Interviewer: The target is the head-to-tail stopper from Microbacteriaceae.

Its sequence is: MRLPDYFTPHTVEIRPLKSGGGMGGGYGQPRTVRAWVVDEQQTVATAVDSETLSSGTVSIEIDEVVPLGSLVTVWKGRPRQREAAVISVETFDHERLPSYQTLYLK

The starting minibinder is: SEEELEELLDELDEIADLIEELLEEGDDEAEAYARRAWKIFRKLNKRPDLKRKASFRFARVIEAVQQ

Designer: All the structures and outcomes here are model predictions, and none has been tested by experiment.

Interviewer: What does N45P do in the binder's second helix?

Designer: The starting design has no reliable placement on the target, so Asn45 has no partners to name. The predicted effect is negative, and the variant is not reliably placed either. Proline lacks the backbone NH that a helix needs, so it may distort this one.

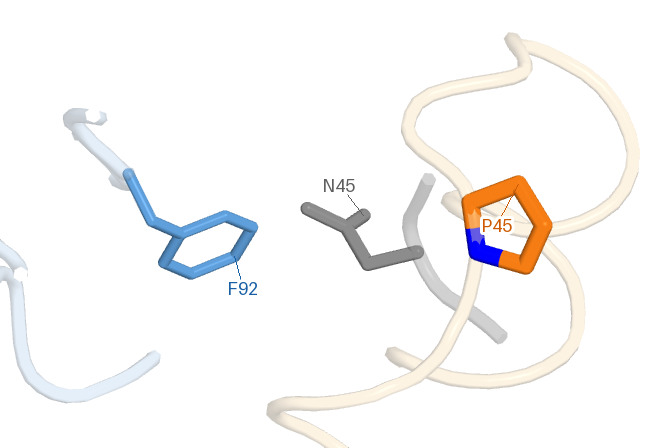
The N45P edit with target Phe92, showing the old side chain in gray, the new one in orange and the target in blue. Dashes in these pictures mark polar contacts in a single prediction; some don't hold up in repeat predictions, and the text doesn't count them.

Interviewer: How about W38I, in the same helix?

Designer: Trp38's partners are equally uncertain. The edit is expected to hurt, and the complex stays unresolved. Isoleucine offers less surface than tryptophan, which may matter, but there are no contacts to confirm that.

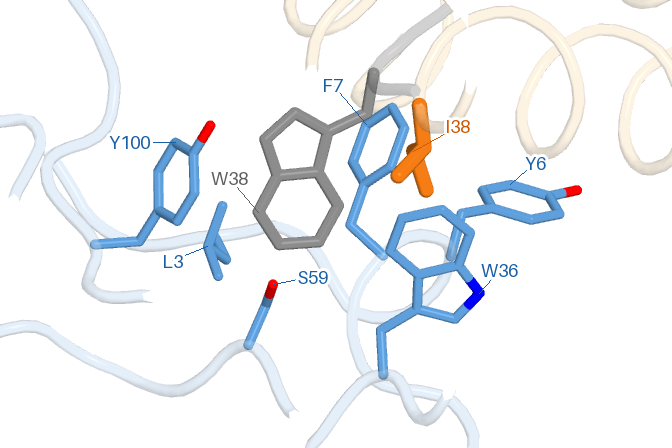
The W38I edit with target residues including Leu3, Phe7, Trp36 and Tyr100.

Interviewer: And I62E, in the third helix?

Designer: I can't assign contacts to Ile62 in the starting design. The variant underperforms in silico and still has no clear docking position. A charge may be unwelcome where there was a nonpolar side chain.

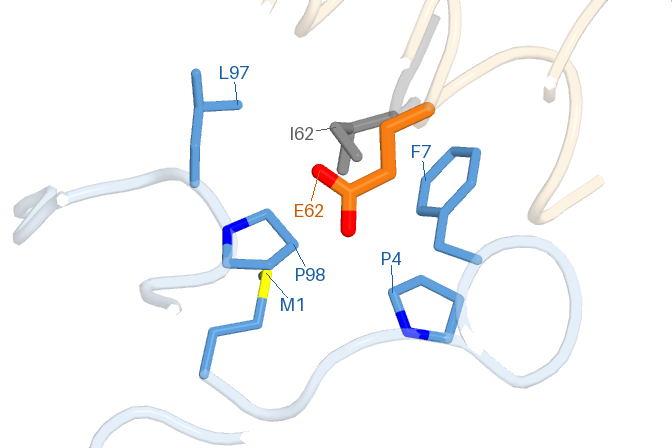
The I62E edit with target Met1, Pro4, Phe7, Leu97 and Pro98.

Interviewer: What happens with W38D?

Designer: This replaces the same second-helix tryptophan, and is predicted to be deleterious. Without a trustworthy complex, I can only suggest that losing the ring is costly, and that aspartate also suits helices poorly. The starting design remains the current lead.

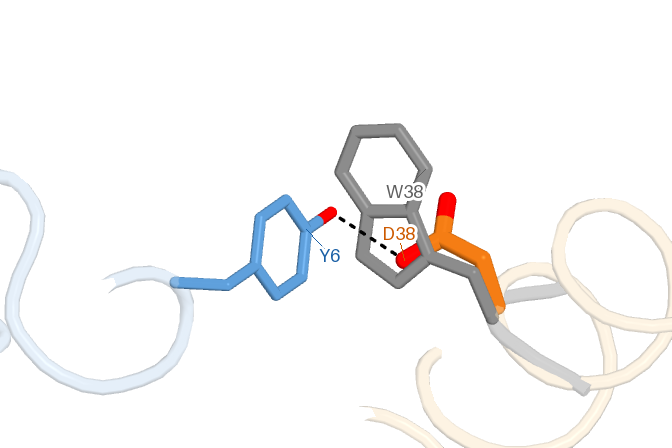
The W38D edit with target Tyr6, the old binder overlaid on the new pose.

Interviewer: What about V65I, near the end of the third helix?

Designer: Val65 has no dependable contacts to compare. The edit is predicted to be beneficial, and this variant becomes the current lead. The binder now takes a well-defined position, with Ile65 against target Pro4, Tyr6 and Phe7. The extra carbon probably helps it reach this patch of rings near the target's N-terminus.

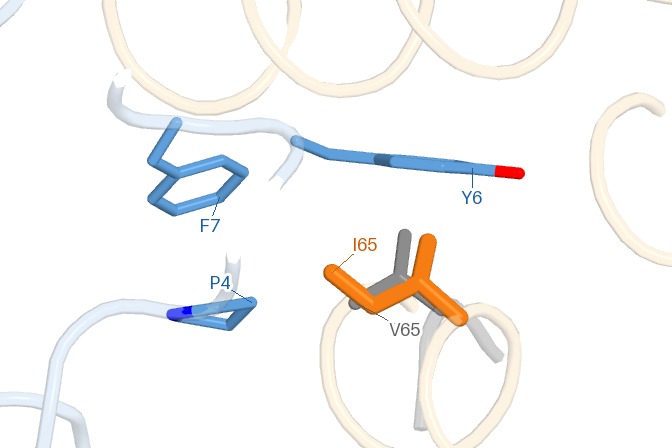
The V65I edit with target Pro4, Tyr6 and Phe7.

Interviewer: With Ile65 carried forward, how does R42V fare?

Designer: Arg42, in the second helix, lies against target Trp36 and Tyr100 and hydrogen-bonds to target Ser59. The predicted effect is negative, and the placement becomes uncertain again. Arginine can lay its long side chain along aromatic rings while its tip donates hydrogen bonds. Valine likely falls short in both reach and polarity.

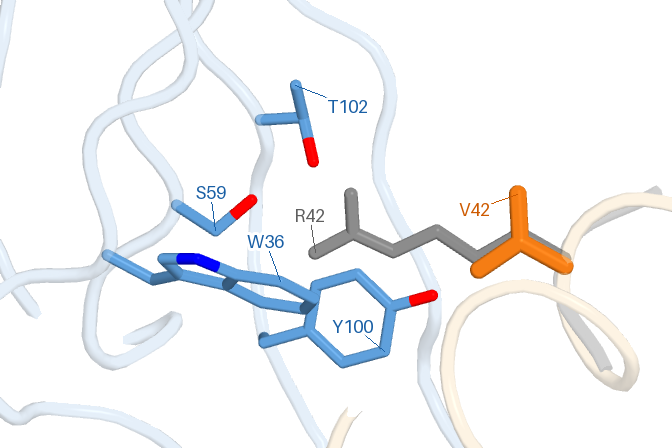
The R42V edit with target Trp36, Ser59, Tyr100 and Thr102.

Interviewer: And E31Q, earlier in that helix?

Designer: Glu31 rests against target Tyr6. The edit is predicted to be neutral and is not kept. Gln31 touches the same ring, perhaps because its shape is so similar. Elsewhere, binder Lys46 gains a hydrogen bond to target Tyr104, while binder Ala34, Phe41 and Ile65 lose touch with target Tyr6, Leu97 and Pro4, respectively. Those shifts may roughly cancel.

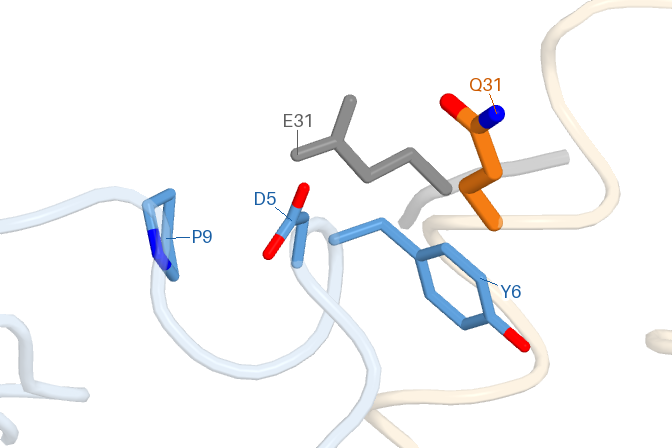
The E31Q edit with target Asp5, Tyr6 and Pro9.

Interviewer: What does F58L do?

Designer: Phe58, in the third helix, touches both Phe7 and Leu97 of the target. Leucine is expected to hurt badly, and leaves no dependable model of the complex. Being hydrophobic is apparently not enough here, and spanning those target residues may take a broad, flat ring.

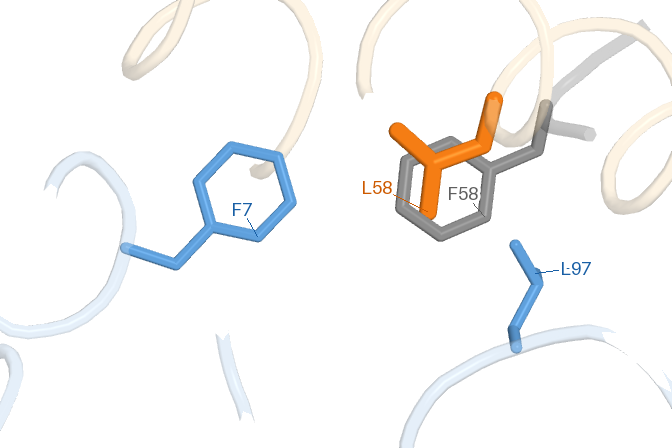
The F58L edit with target Phe7 and Leu97.

Interviewer: How about A34W, in the second helix?

Designer: Ala34 sits against target Tyr6. The variant underperforms by a wide margin in silico, and its position on the target is unclear. A gap that fits a methyl group probably cannot take an indole without pushing the proteins apart.

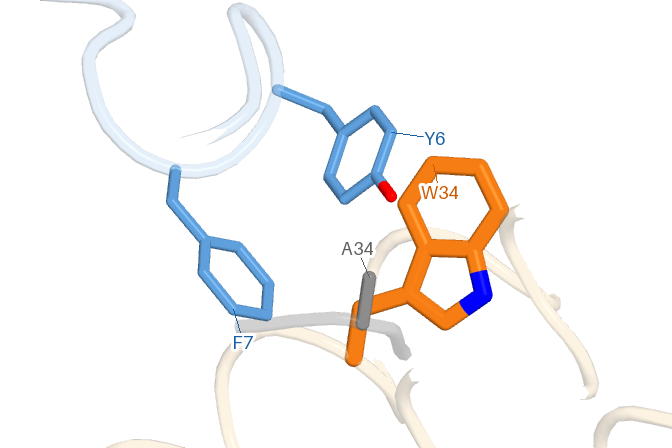
The A34W edit with target Tyr6 and Phe7.

Interviewer: And next door, R35F?

Designer: Arg35 hydrogen-bonds to the backbone of target Tyr6 and contacts target Phe7, Pro9 and Trp36. The predicted effect is strongly positive, so Phe35 joins Ile65 in the current lead. Phenylalanine gives up the hydrogen bond but keeps the other partners, whose largely nonpolar rings probably suit an aromatic neighbour better than a charged one.

Interviewer: Does the rest of the interface respond?

Designer: Binder Arg42 gains a hydrogen bond to target Thr102, and binder Lys46 gains one to target Tyr104. Meanwhile, binder Ala34, Trp38 and Phe41 lose contact with target Tyr6, Ser59 and Leu97, respectively. The helix seems to settle a little differently, which may contribute to the gain.

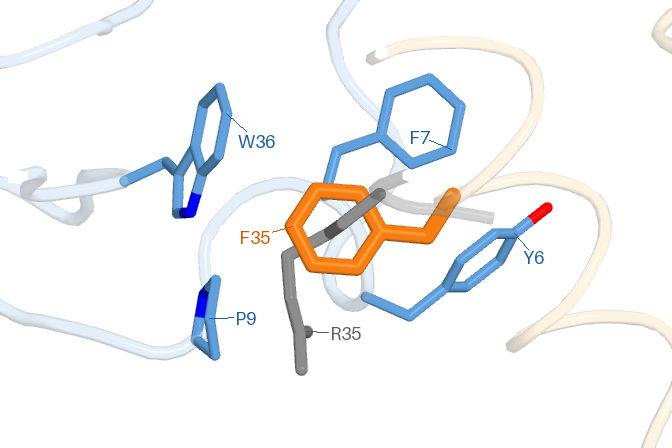
The R35F edit with target Tyr6, Phe7, Pro9 and Trp36.

Interviewer: From there, what happens with W38L?

Designer: In the current lead, Trp38 nestles among target Leu3, Phe7, Trp36 and Tyr100. Leucine is predicted to be highly deleterious, with no reliable docking. Isoleucine and aspartate also underperform at this position in the starting design, so the site likely needs tryptophan's large aromatic surface.

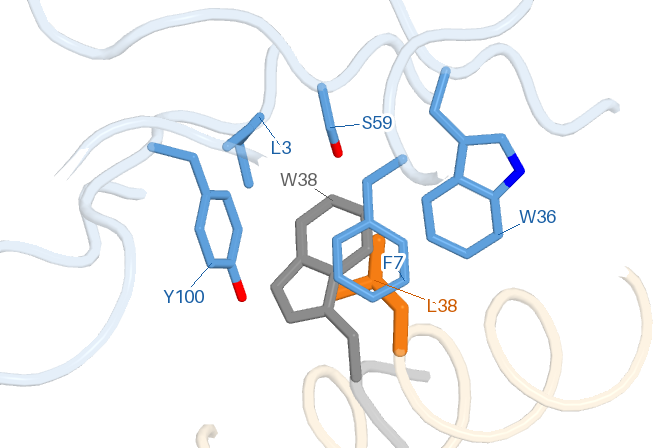
The W38L edit with target Leu3, Phe7, Trp36, Ser59 and Tyr100.

Interviewer: What about I62A, in the third helix?

Designer: Ile62 now contacts Met1, Leu97 and Pro98, all in target loops. The edit is expected to hurt a great deal, and the binder loses its defined placement. Alanine is probably too short to cover this nonpolar surface, which would also be a poor home for the earlier glutamate.

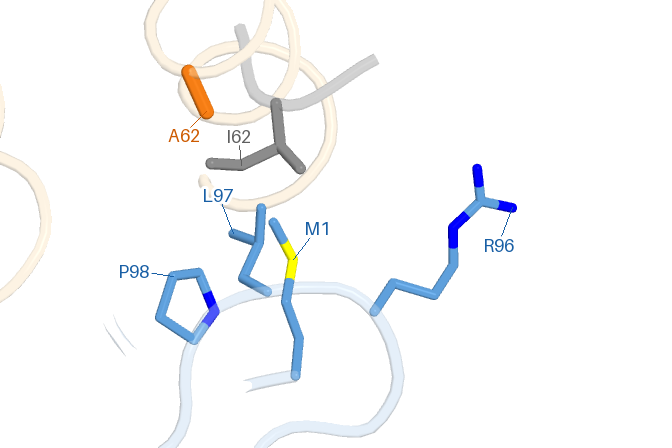
The I62A edit with target Met1, Arg96, Leu97 and Pro98.

Interviewer: And A59G, a turn earlier?

Designer: Ala59 only grazes target Leu97. The predicted effect is strongly negative, and the complex becomes uncertain. So slight a contact doesn't explain so large a loss. Glycine's flexibility may destabilize the helix that presents binder Phe58 and Ile62.

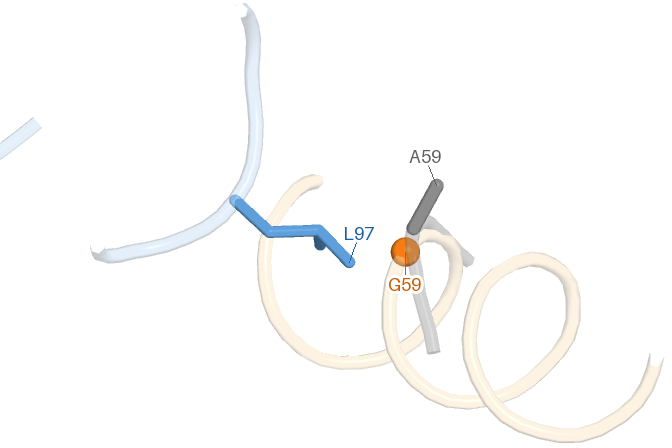
The A59G edit with target Leu97.

Interviewer: Back in the second helix, how does F35D fare?

Designer: Phe35 lies against target Phe7, Pro9 and Trp36. The variant severely underperforms in silico and cannot be placed with confidence. Phenylalanine and arginine both offer those rings a sizeable surface. Aspartate offers little, and its charge is likely costly to shield from water.

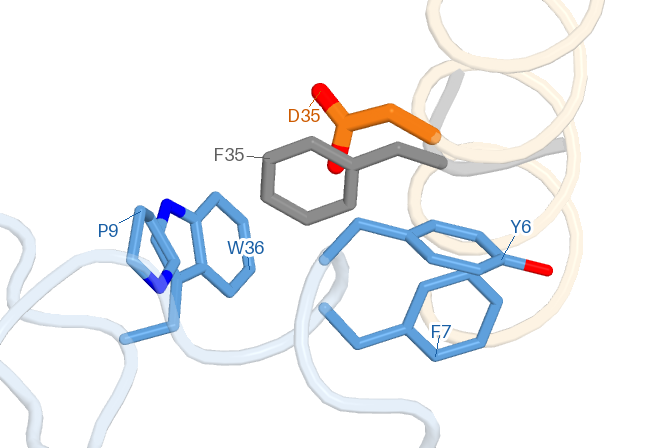
The F35D edit with target Tyr6, Phe7, Pro9 and Trp36, the variant overlaid on the earlier design's pose.

Interviewer: What does S55I do?

Designer: Ser55, in the third helix, just brushes target Leu97. The edit is expected to help, and is carried into the current lead. Ile55 fits against target Phe92 and Leu97, although binder Phe35 loses its contact with target Pro9. The larger, nonpolar side chain probably covers hydrophobic surface that serine leaves open.

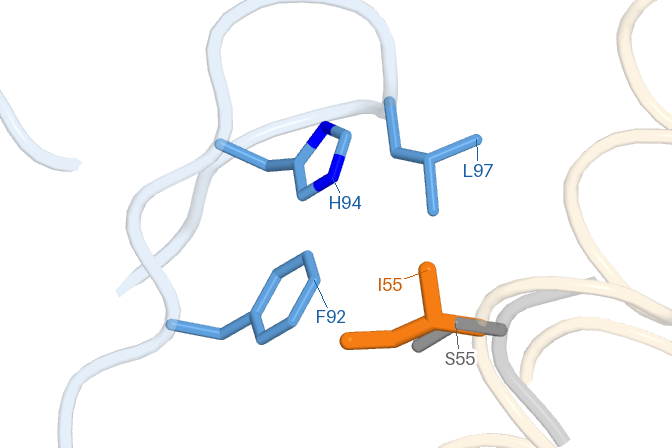
The S55I edit with target Phe92, His94 and Leu97.

Interviewer: How about I62M on that background?

Designer: Here Ile62 touches target Leu97 and Pro98. Methionine is predicted to be neutral, so isoleucine stays. Met62 keeps both partners and reaches target Met1, while binder Ala34 regains target Tyr6. The added contacts bring no clear benefit, perhaps because ordering a flexible methionine has its own cost.

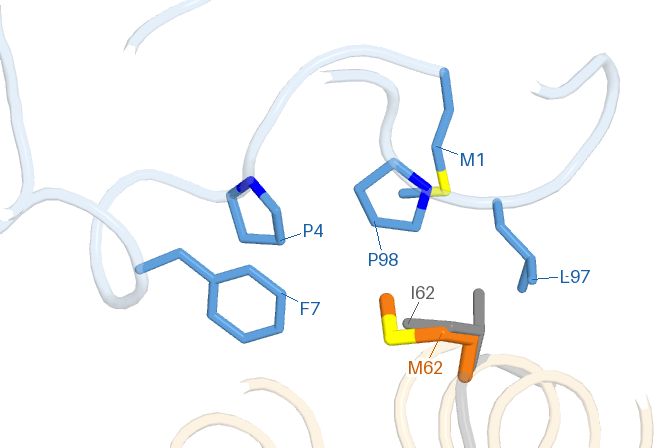
The I62M edit with target Met1, Pro4, Phe7, Leu97 and Pro98.

Interviewer: And E31Q, now with Phe35 and Ile55 present?

Designer: Glu31 still leans on target Tyr6. This time the edit is predicted to be deleterious, and glutamate is retained. Gln31 touches the same tyrosine, so the contacts don't explain the loss. An edit that is neutral in one design need not be neutral in another.

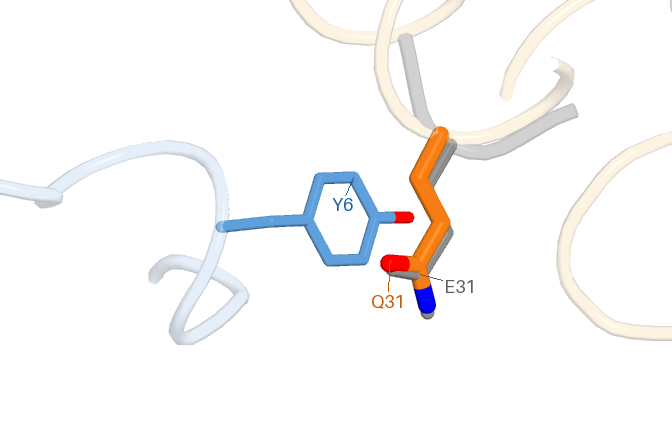
The E31Q edit with target Tyr6.

Interviewer: Which design comes out best overall?

Designer: The one combining V65I, R35F and S55I. It far outperforms the starting design in silico and has a confidently predicted interface.

Its sequence is: SEEELEELLDELDEIADLIEELLEEGDDEAEAYAFRAWKIFRKLNKRPDLKRKAIFRFARVIEAIQQ

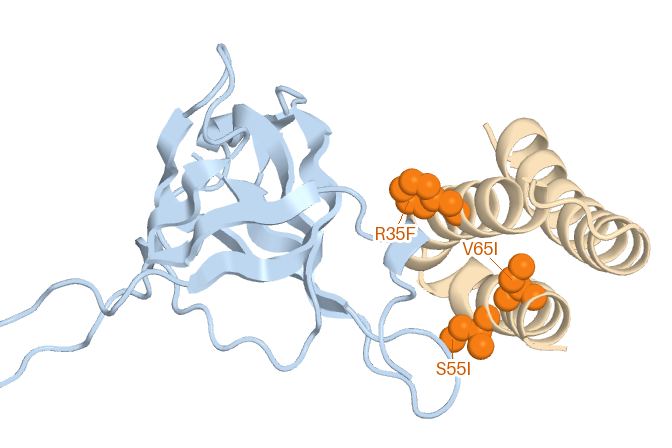
The whole final complex, with the target in pale blue, the binder in pale orange and the side chains that differ from the start as orange spheres.

Interviewer: So what does this target want from a binder?

Designer: On the binder's second helix, the predictions favor aromatic side chains at 35 and 38: phenylalanine against target Phe7 and Trp36, and tryptophan reaching those as well as target Leu3 and Tyr100. Beside them they favor a long hydrogen-bond donor, Arg42, directed at target Ser59 and Thr102. Binder Lys46 adds a modelled salt bridge to target Glu90 and a hydrogen bond to target Tyr104, though no variant tests its importance.

On the third helix, they favor substantial nonpolar side chains around target Leu97: isoleucine at 55, phenylalanine at 58, and isoleucine or methionine at 62. Ile65 is predicted to help when introduced, but it is not among the final contacts, so its lasting role is unclear.

The predictions argue against shrinking binder positions 38, 42, 58 or 62, putting an acidic residue at 35, 38 or 62, and crowding position 34 with a bulky ring. They also favor keeping Glu31, and avoiding the helix-disrupting proline at 45 and glycine at 59.